# Fitting an antibody to the helices of glutaredoxin

How do you cover a greasy surface without stranding the charges beside it? On the target here, glutaredoxin, helices present leucine, valine and proline among lysine, glutamate and arginine, so a binder meets both kinds of chemistry at once.

We follow an antibody Fv through a series of variants, each built from and compared with the best design so far. All structures and outcomes are computed predictions, not measurements, and real binding may differ.

Target: MTFVVYSKDGCPYCTKVEQVLKLAELKHVIYKLDTDYTRQEFYEKFGRGSTFPKVTCDDKTIGGCTETVQYLRENKLV

Starting antibody: VH: QVQLVQSGAEVKKPGSSVKVSCKASGYISDFDDFSWVRQAPGQGLEYLGIILFFIDLTNYNEKFKGRVTITADKSTSTAYMELSSLRSEDTAVYYCARTEDDDTGDPTAMDVWGQGTMVTVSS VL: DVVMTQSPLSLPVTLGQPASISCRSSQSLVDSNRNTLLYWFQQRPGQSPRRLIYKVSNRDSGVPDRFSGSGSGTDFTLKISRVEAEDVGVYYCMQDLRVPYTFGQGTKLEIK

This is the structural model for those sequences.
């Protein structure tokens, strides 16, 4: 089970979800906008109007920070 | 600047519990974290655990599993650490420390420390 | 757990002379954002710890410029270019890359 965080600089909710995954001791990878992917690639993957962060688990989209925390609680991963 | 003020010294008997408070003053971000660290007399620093203040997410050092509970009261900007089943080797100064989470998304650990709370466990 | 090993554990220094403290981690402290999550703390006698250096080499506000940090990966150093009497105390390195957060054993700096 591997989480991927699509993040960007200057994004407090991106930082918070990264901290949540660290404290839950869950395997994760952080991708940064304009380093690891483009904004066009982000919108193609998640849809136009999507906001940061976006989190996937084994290539399945979970959502943003709030949805990720909820997902972890519902699955007793925290 | 944020200041962390801890509750006063405690003397406890083995087998009892202690609850130490850590009140933050000044501005507290929703994203700030609070850690607990202890120091036995003449010894080094030991991490107990951490709480993400406004979502109550905790992580505990496995060494203390089942004995330590960290909580937060958002209305008073206060974090708590409770240690149960006390033993003489739990005699230590207990510190709280903040992890700053700034607007750049680049948090830095334990930038502000409380004054410490001496907990003495003796018969 | 990430083991943090300091040397020396005791460091007597003559006033005005340099001091150097080594910290080694059992695994790389580099995170996926390319930050190196190594910190230095000073604890003066009878006081709470105070952070001196964050993320290897960044001095906190109010820390004298005679303190400097360096290193990479697993090997780190805290240097004091000219030791002053107020520098007496115990120095700890710490990592927050992985939970549990771990500290070195401490290095006690004393004036000869």
């Amino acid at each position: 089970m591997t989480f991927v965080v699509y993040s960007k600089d200057g994004c407090p909710y991106c930082t918070k979800v990264e901290q949540v995954l660290k404290l839950a001791e869950l395997k994760h990878v952080i991708y940064k906008l304009d380093t690891d992917y483009t904004r066009q690639e982000f919108y193609e993957k998640f849809g136009r109007g999507s906001t940061f962060p976006k989190v996937t688990c084994d290539d399945k989209t979970i959502g943003g920070c709030t949805e990720t925390v909820q997902y972890l609680r519902e699955n007793k991963l925290v | 600047q944020v200041q962390l003020v801890q509750s006063g010294a405690e003397v406890k008997k083995p087998g009892s519990s202690v609850k130490v408070s850590c009140k933050a003053s000044g501005y507290i971000s929703d994203f700030d974290d609070f850690s607990w660290v202890r120091q036995a007399p003449g010894q080094g620093l030991e991490y107990l655990g951490i709480i993400l203040f406004f979502i109550d997410l905790t992580n505990y050092n496995e060494k203390f599993k089942g004995r330590v509970t960290i909580t937060a009261d958002k209305s008073t900007s206060t974090a708590y650490m409770e240690l149960s089943s006390l033993r003489s080797e739990d005699t230590a100064v207990y510190y709280c420390a903040r992890t700053e989470d700034d607007d750049t998304g680049d948090p830095t650990a334990m930038d502000v420390w409380g004054q410490g709370t001496m907990v003495t466990v003796s018969s | 757990d990430v083991v943090m090993t300091q040397s020396p554990l005791s460091l007597p220094v003559t006033l005005g002379q340099p001091a150097s403290i080594s910290c080694r981690s059992s695994q790389s402290l580099v995170d996926s954002n390319r930050n190196t999550l190594l910190y230095w703390f000073q604890q003066r006698p009878g006081q709470s710890p105070r952070r001196l250096i964050y993320k290897v080499s960044n001095r906190d506000s109010g820390v004298p410029d005679r303190f400097s940090g360096s290193g990479s990966g697993t090997d780190f150093t805290l240097k004091i270019s000219r030791v002053e009497a107020e520098d007496v105390g115990v120095y700890y390195c710490m990592q927050d890359l992985r939970v549990p957060y771990t500290f070195g054993q401490g290095t006690k700096l004393e004036i000869k």

Numbering runs sequentially along each chain. Antibody residues carry VH or VL; all others belong to the target.

## 1. VH 57 and VL 33

Is isoleucine in place of VH Leu57, with histidine in place of VL Asn33, an upgrade? Yes, a predicted upgrade, and both carry forward.

The isoleucine keeps target Val20 and Val78 while trading Leu23 for Val69. The histidine preserves a hydrogen bond to Glu18 and adds one to Asp9. Either a better fit among the valines or the extra polar contact could explain the gain.

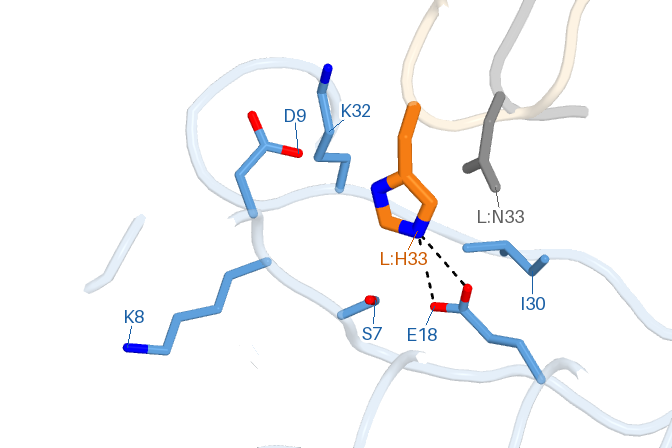
Histidine in place of VL Asn33 near Asp9, Glu18 and Lys32, with the old side chain gray, the new one orange and target residues blue. Dashes in these pictures mark polar contacts in a single prediction; the text follows the consensus of the predictions, so the two can differ.

## 2. VH 52 and 101

How does the antibody bind with tyrosine in place of VH Leu52 and threonine in place of VH Asp101? Much more weakly, the model predicts.

Tyrosine meets Gln19 and Leu23 as leucine does, and threonine reaches Pro12. However, VH Asp33 loses its hydrogen bond to Gln19 and VH Ile50 leaves Leu23, suggesting that the larger ring disturbs its neighbours.

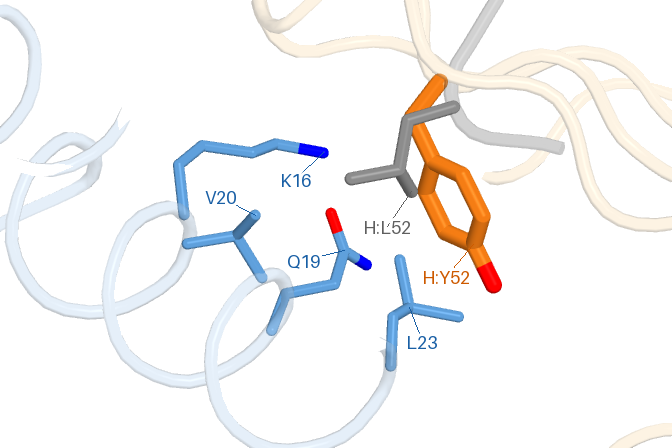
Tyrosine in place of VH Leu52, beside target Gln19 and Leu23.

## 3. VH 33 and 50, VL 101

What happens to binding strength with glycine in place of both VH Asp33 and VH Ile50, and phenylalanine in place of VL Tyr101? It is predicted to decrease.

Lacking side chains, the glycines give up the Gln19 hydrogen bond and the Leu23 contact. Phenylalanine touches Leu23 but has no hydroxyl to bond with Lys22. Any of these losses could matter.

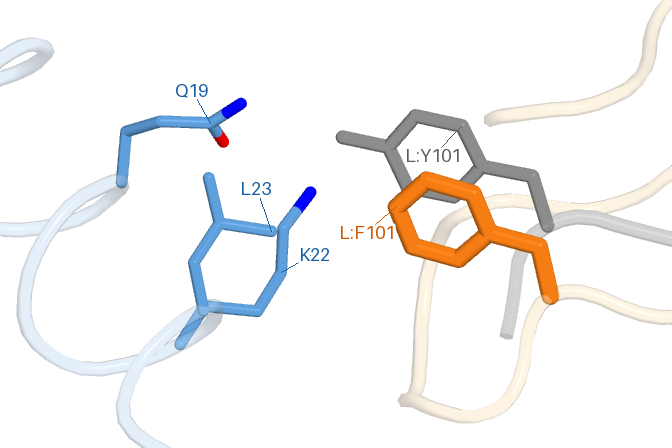
Phenylalanine in place of VL Tyr101, near target Lys22 and Leu23.

## 4. VH 54

Is leucine in place of VH Phe54 an upgrade? Yes, according to the model, and it is kept.

Phenylalanine finds no lasting contact, whereas leucine settles against Tyr13 and Lys16. Neighbouring VH Ile55 gains Lys16 and Val20, although VL His33 loses its Asp9 bond. This substitution stands alone and so earns the credit, perhaps because a smaller side chain lets the loop sit closer.

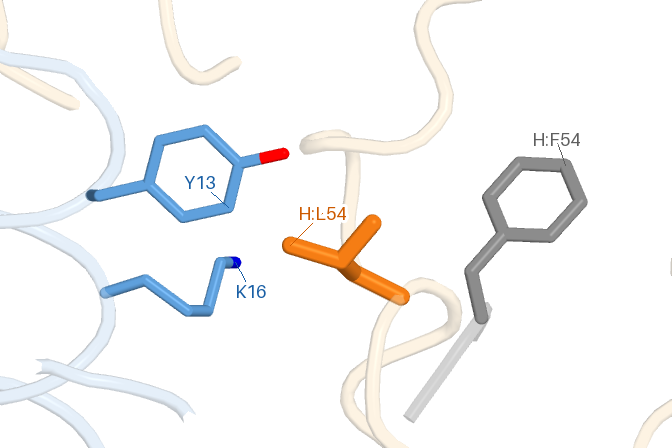
Leucine in place of VH Phe54 near target Tyr13 and Lys16, with the old binder overlaid on the new pose.

## 5. VH 101, 105 and 108

How does a variant bind with leucine in place of VH Asp101, asparagine in place of VH Gly105 and valine in place of VH Thr108? More tightly, by prediction, so all three stay.

Leucine rests on Pro12, which aspartate only grazes. Asparagine adds Gly10 and Pro12 while retaining the backbone hydrogen bond to Thr15. Neither residue at VH 108 engages the target steadily, so covering the nonpolar proline ring is a plausible source of the gain.

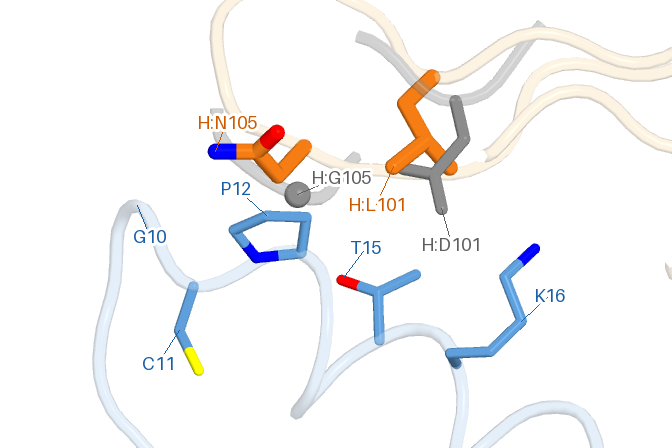
Asparagine in place of VH Gly105 and leucine in place of VH Asp101, around target Gly10, Pro12 and Thr15.

## 6. VH 50 and VL 101

Is leucine in place of both VH Ile50 and VL Tyr101 an upgrade? No, a large predicted downgrade.

VH 50 still touches Leu23, VL 101 loses only faint contact with Lys22 and Leu23, and VL Asp96 even gains a salt bridge to Lys22. The contacts do not explain so large a drop.

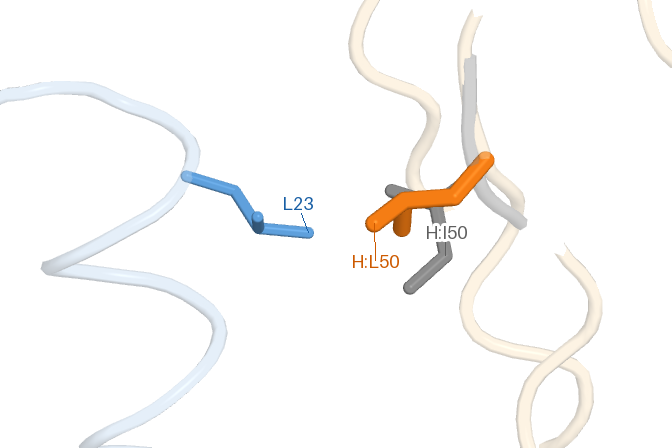
Leucine in place of VH Ile50, next to target Leu23.

## 7. VH 55 and 107

How does binding compare with asparagine in place of VH Ile55 and leucine in place of VH Pro107? It is expected to be tighter, and both substitutions carry forward.

Asparagine keeps Val69 and the backbone hydrogen bond to Arg73 but releases Lys16 and Val20. Leucine covers Thr15 and Gln19, as proline does. Elsewhere, VH Ile57 picks up Val20 and VH Leu101 adds Thr15. With contacts both gained and lost, the cause is unclear.

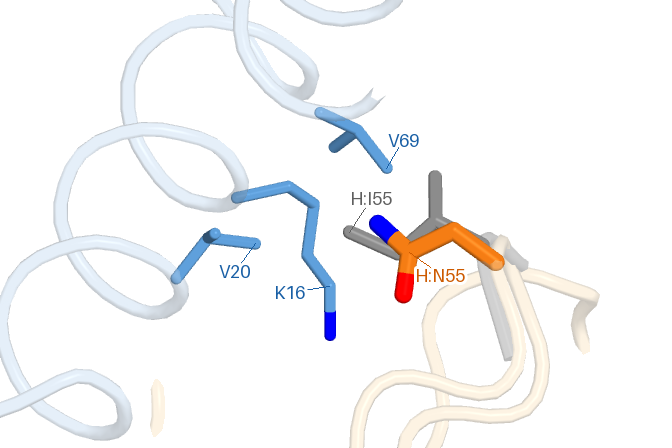
Asparagine in place of VH Ile55, near target Lys16, Val20 and Val69.

## 8. VH 59 and VL 101

What is the impact of leucine in place of VH Asn59 and aspartate in place of VL Tyr101? Predicted binding strength falls sharply.

Leucine still touches Leu23 but cannot reproduce asparagine's hydrogen bond to its backbone. Aspartate loses tyrosine's light contact with Lys22 and Leu23. The pose shifts and VH Ile50 comes off Leu23, suggesting that this region helps position the antibody.

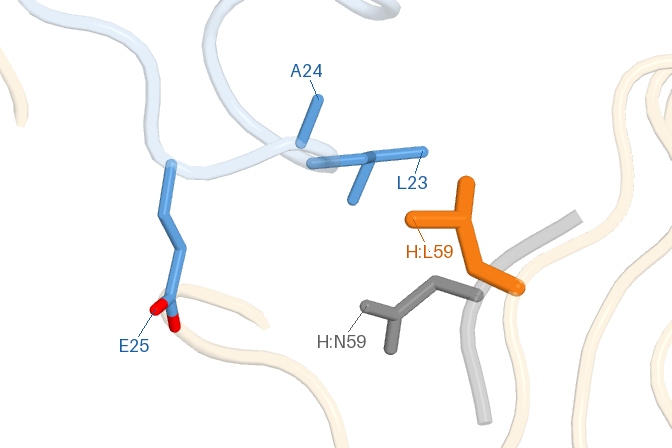
Leucine in place of VH Asn59, alongside target Leu23, Ala24 and Glu25.

## 9. VH 31, 55 and 105

Is it an upgrade to put asparagine in place of VH Phe31, proline in place of VH Asn55 and isoleucine in place of VH Asn105? No, the model sees a major downgrade.

VH 31 loses Pro12 and Tyr13. Proline gains Lys16 and Val20 but drops the Arg73 bond, and isoleucine retains only a contact with Gly10. Uncovering Pro12 and losing the hydrogen bonds at VH 105 may both contribute.

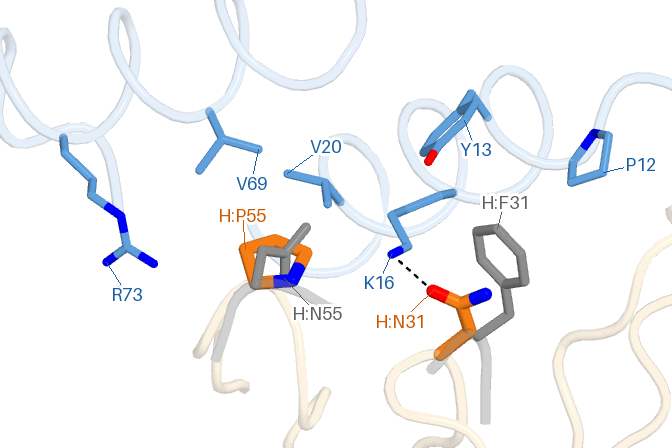
Proline in place of VH Asn55 and asparagine in place of VH Phe31, with target Pro12, Tyr13, Lys16 and Val69.

## 10. VH 57 and 59, VL 33

How does the antibody bind with glutamine in place of VH Ile57, isoleucine in place of VH Asn59 and tyrosine in place of VL His33? Far more weakly, in the prediction.

Polar glutamine keeps Val78 but loses Val20 and Val69, and isoleucine forfeits the bond to the Leu23 backbone. Tyrosine preserves the Glu18 bond and adds Ile30, apparently without making up the difference.

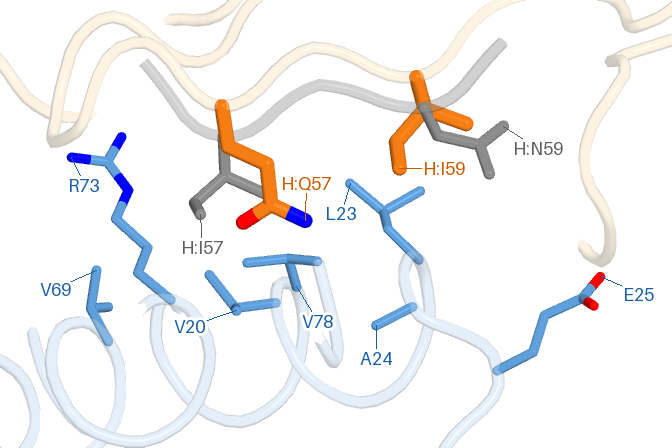
Glutamine in place of VH Ile57 and isoleucine in place of VH Asn59, among target Val20, Leu23, Val69 and Val78.

## 11. VL 97

What does tyrosine in place of VL Leu97 do to binding strength? The computed strength is about the same, and leucine stays.

Either side chain merely brushes Lys22, so the ring probably has little to work with.

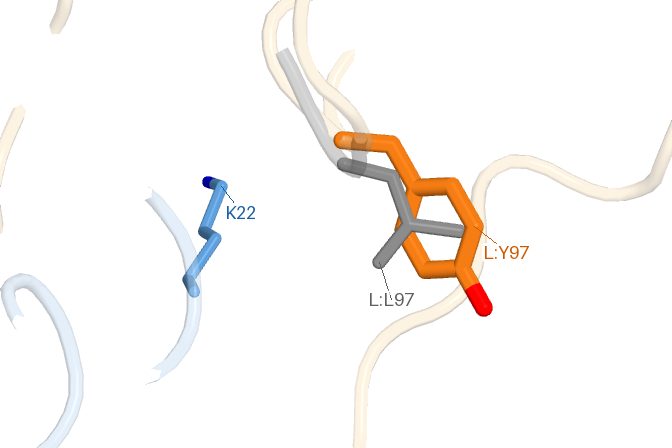
Tyrosine in place of VL Leu97, near target Lys22.

## 12. VH 31 and 101

Is aspartate in place of both VH Phe31 and VH Leu101 an upgrade? No, it is modelled as a steep downgrade.

VH 31 keeps its backbone hydrogen bond to Lys16 but no longer lies against Pro12, Tyr13 and Lys16. VH 101 leaves Thr15 and hardly reaches Pro12. Short, charged side chains seem poor covers for this patch, even with a lysine nearby.

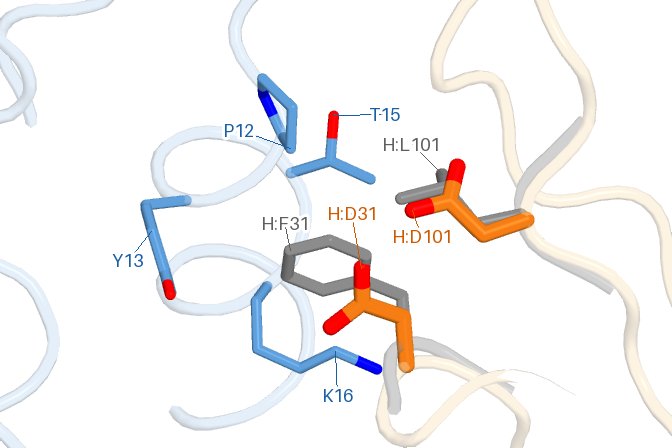
Aspartate in place of VH Phe31 and VH Leu101, near target Pro12, Tyr13, Thr15 and Lys16.

## 13. VH 57

How does a variant with glutamate in place of VH Ile57 bind? It is predicted to bind much more weakly than the best design so far.

Glutamate keeps Val20 and Val78 and gains a hydrogen bond to the Ala24 backbone, but loses Val69. The salt bridge from VH Asp33 to Lys16 also disappears. Taking a charge out of water and placing it among valines probably costs more than the new bond repays.

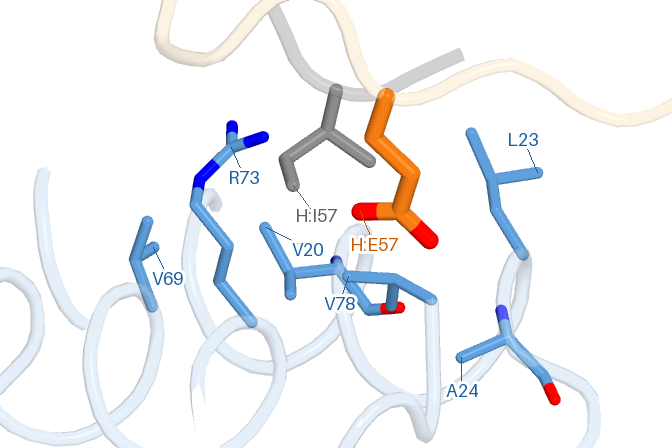
Glutamate in place of VH Ile57, among target Val20, Ala24, Val69 and Val78.

## 14. VH 57 and 101, VL 101

How does binding strength respond to valine in place of VH Ile57, tyrosine in place of VH Leu101 and methionine in place of VL Tyr101? A large decrease is expected.

The shorter valine reaches Val20 but not Val69 or Val78. The new tyrosine keeps Pro12 and Thr15, yet VH Asn105 loses its fit against Gly10 and Pro12, possibly through crowding. Methionine makes no stable contact. The blame cannot be assigned to any one substitution.

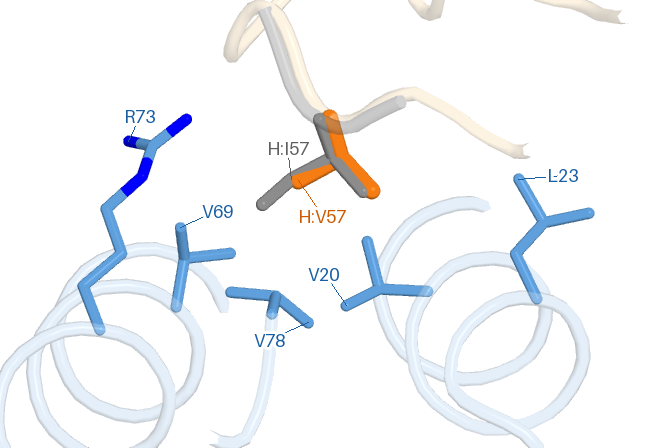
Valine in place of VH Ile57, with target Val20, Val69 and Val78.

## 15. VH 31 and 54

Is isoleucine in place of VH Phe31, with methionine in place of VH Leu54, an upgrade? No, the prediction is a substantial downgrade.

Both positions keep Lys16 and lose Tyr13. Isoleucine also loses Pro12, while methionine finds Cys65. Both replacements are hydrophobic, which suggests that shape matters here as well as greasiness.

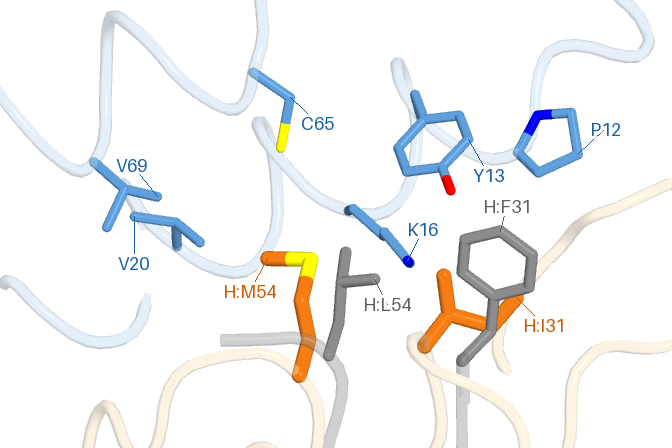
Isoleucine in place of VH Phe31 and methionine in place of VH Leu54, around target Pro12, Tyr13, Lys16 and Cys65.

## 16. VH 105 and 107, VL 99

How does the antibody bind with aspartate in place of VH Asn105, phenylalanine in place of VH Leu107 and leucine in place of VL Val99? Much more weakly, by the model's estimate.

Aspartate loses Pro12 and the hydrogen bond to the Gly10 backbone, plausibly because it lacks asparagine's amide donor. Phenylalanine adds Lys16 and leucine trades Glu25 for Lys22, so their extra bulk may also play a part.

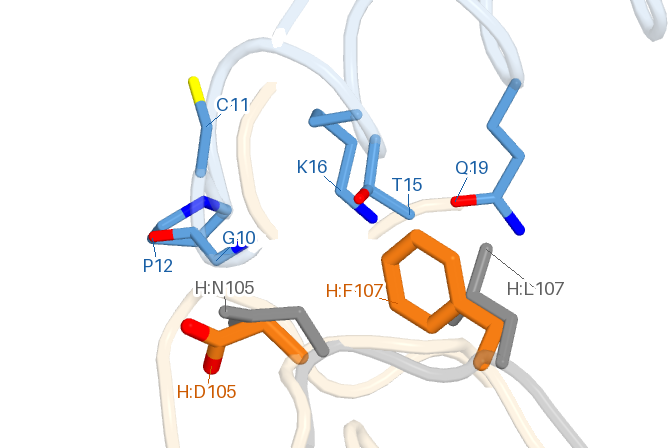
Aspartate in place of VH Asn105 and phenylalanine in place of VH Leu107, near target Gly10, Pro12, Thr15 and Gln19.

## What this target wants

The best design overall is variant 7, predicted to bind far better than the start. It carries VH Leu54, VH Asn55, VH Ile57, VH Leu101, VH Asn105, VH Leu107, VH Val108 and VL His33.

Final antibody: VH: QVQLVQSGAEVKKPGSSVKVSCKASGYISDFDDFSWVRQAPGQGLEYLGIILFLNDITNYNEKFKGRVTITADKSTSTAYMELSSLRSEDTAVYYCARTELDDTNDLVAMDVWGQGTMVTVSS VL: DVVMTQSPLSLPVTLGQPASISCRSSQSLVDSHRNTLLYWFQQRPGQSPRRLIYKVSNRDSGVPDRFSGSGSGTDFTLKISRVEAEDVGVYYCMQDLRVPYTFGQGTKLEIK

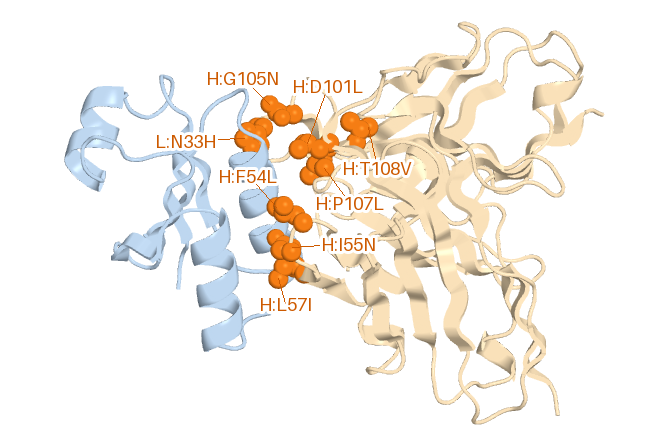
The final complex, with the target pale blue, the binder pale orange and side chains that differ from the start as orange spheres.

The predictions favor well-fitted nonpolar side chains along the helices: aromatic VH Phe31 and aliphatic VH Leu54 at Tyr13 and Lys16, VH Leu101 over Pro12, VH Leu107 at Thr15 and Gln19, VH Ile50 and VH Leu52 on Leu23, and VH Ile57 among the valines.

Around these, they favor specific polar partners. The amides of VH Asn59 and VH Asn105 bond to target backbone, acidic VH Asp33 pairs with Lys16 and Gln19, and VL His33 bonds to Glu18.

They disfavor a negative charge at VH 57 and prefer leucine to phenylalanine at VH 54, both shown by single substitutions. Every variant replacing VH Phe31, VH Ile50, VH Asn59 or VL Tyr101 also fares worse, though always with other substitutions present. Keeping those residues is the cautious reading, even for a tyrosine that scarcely meets the target.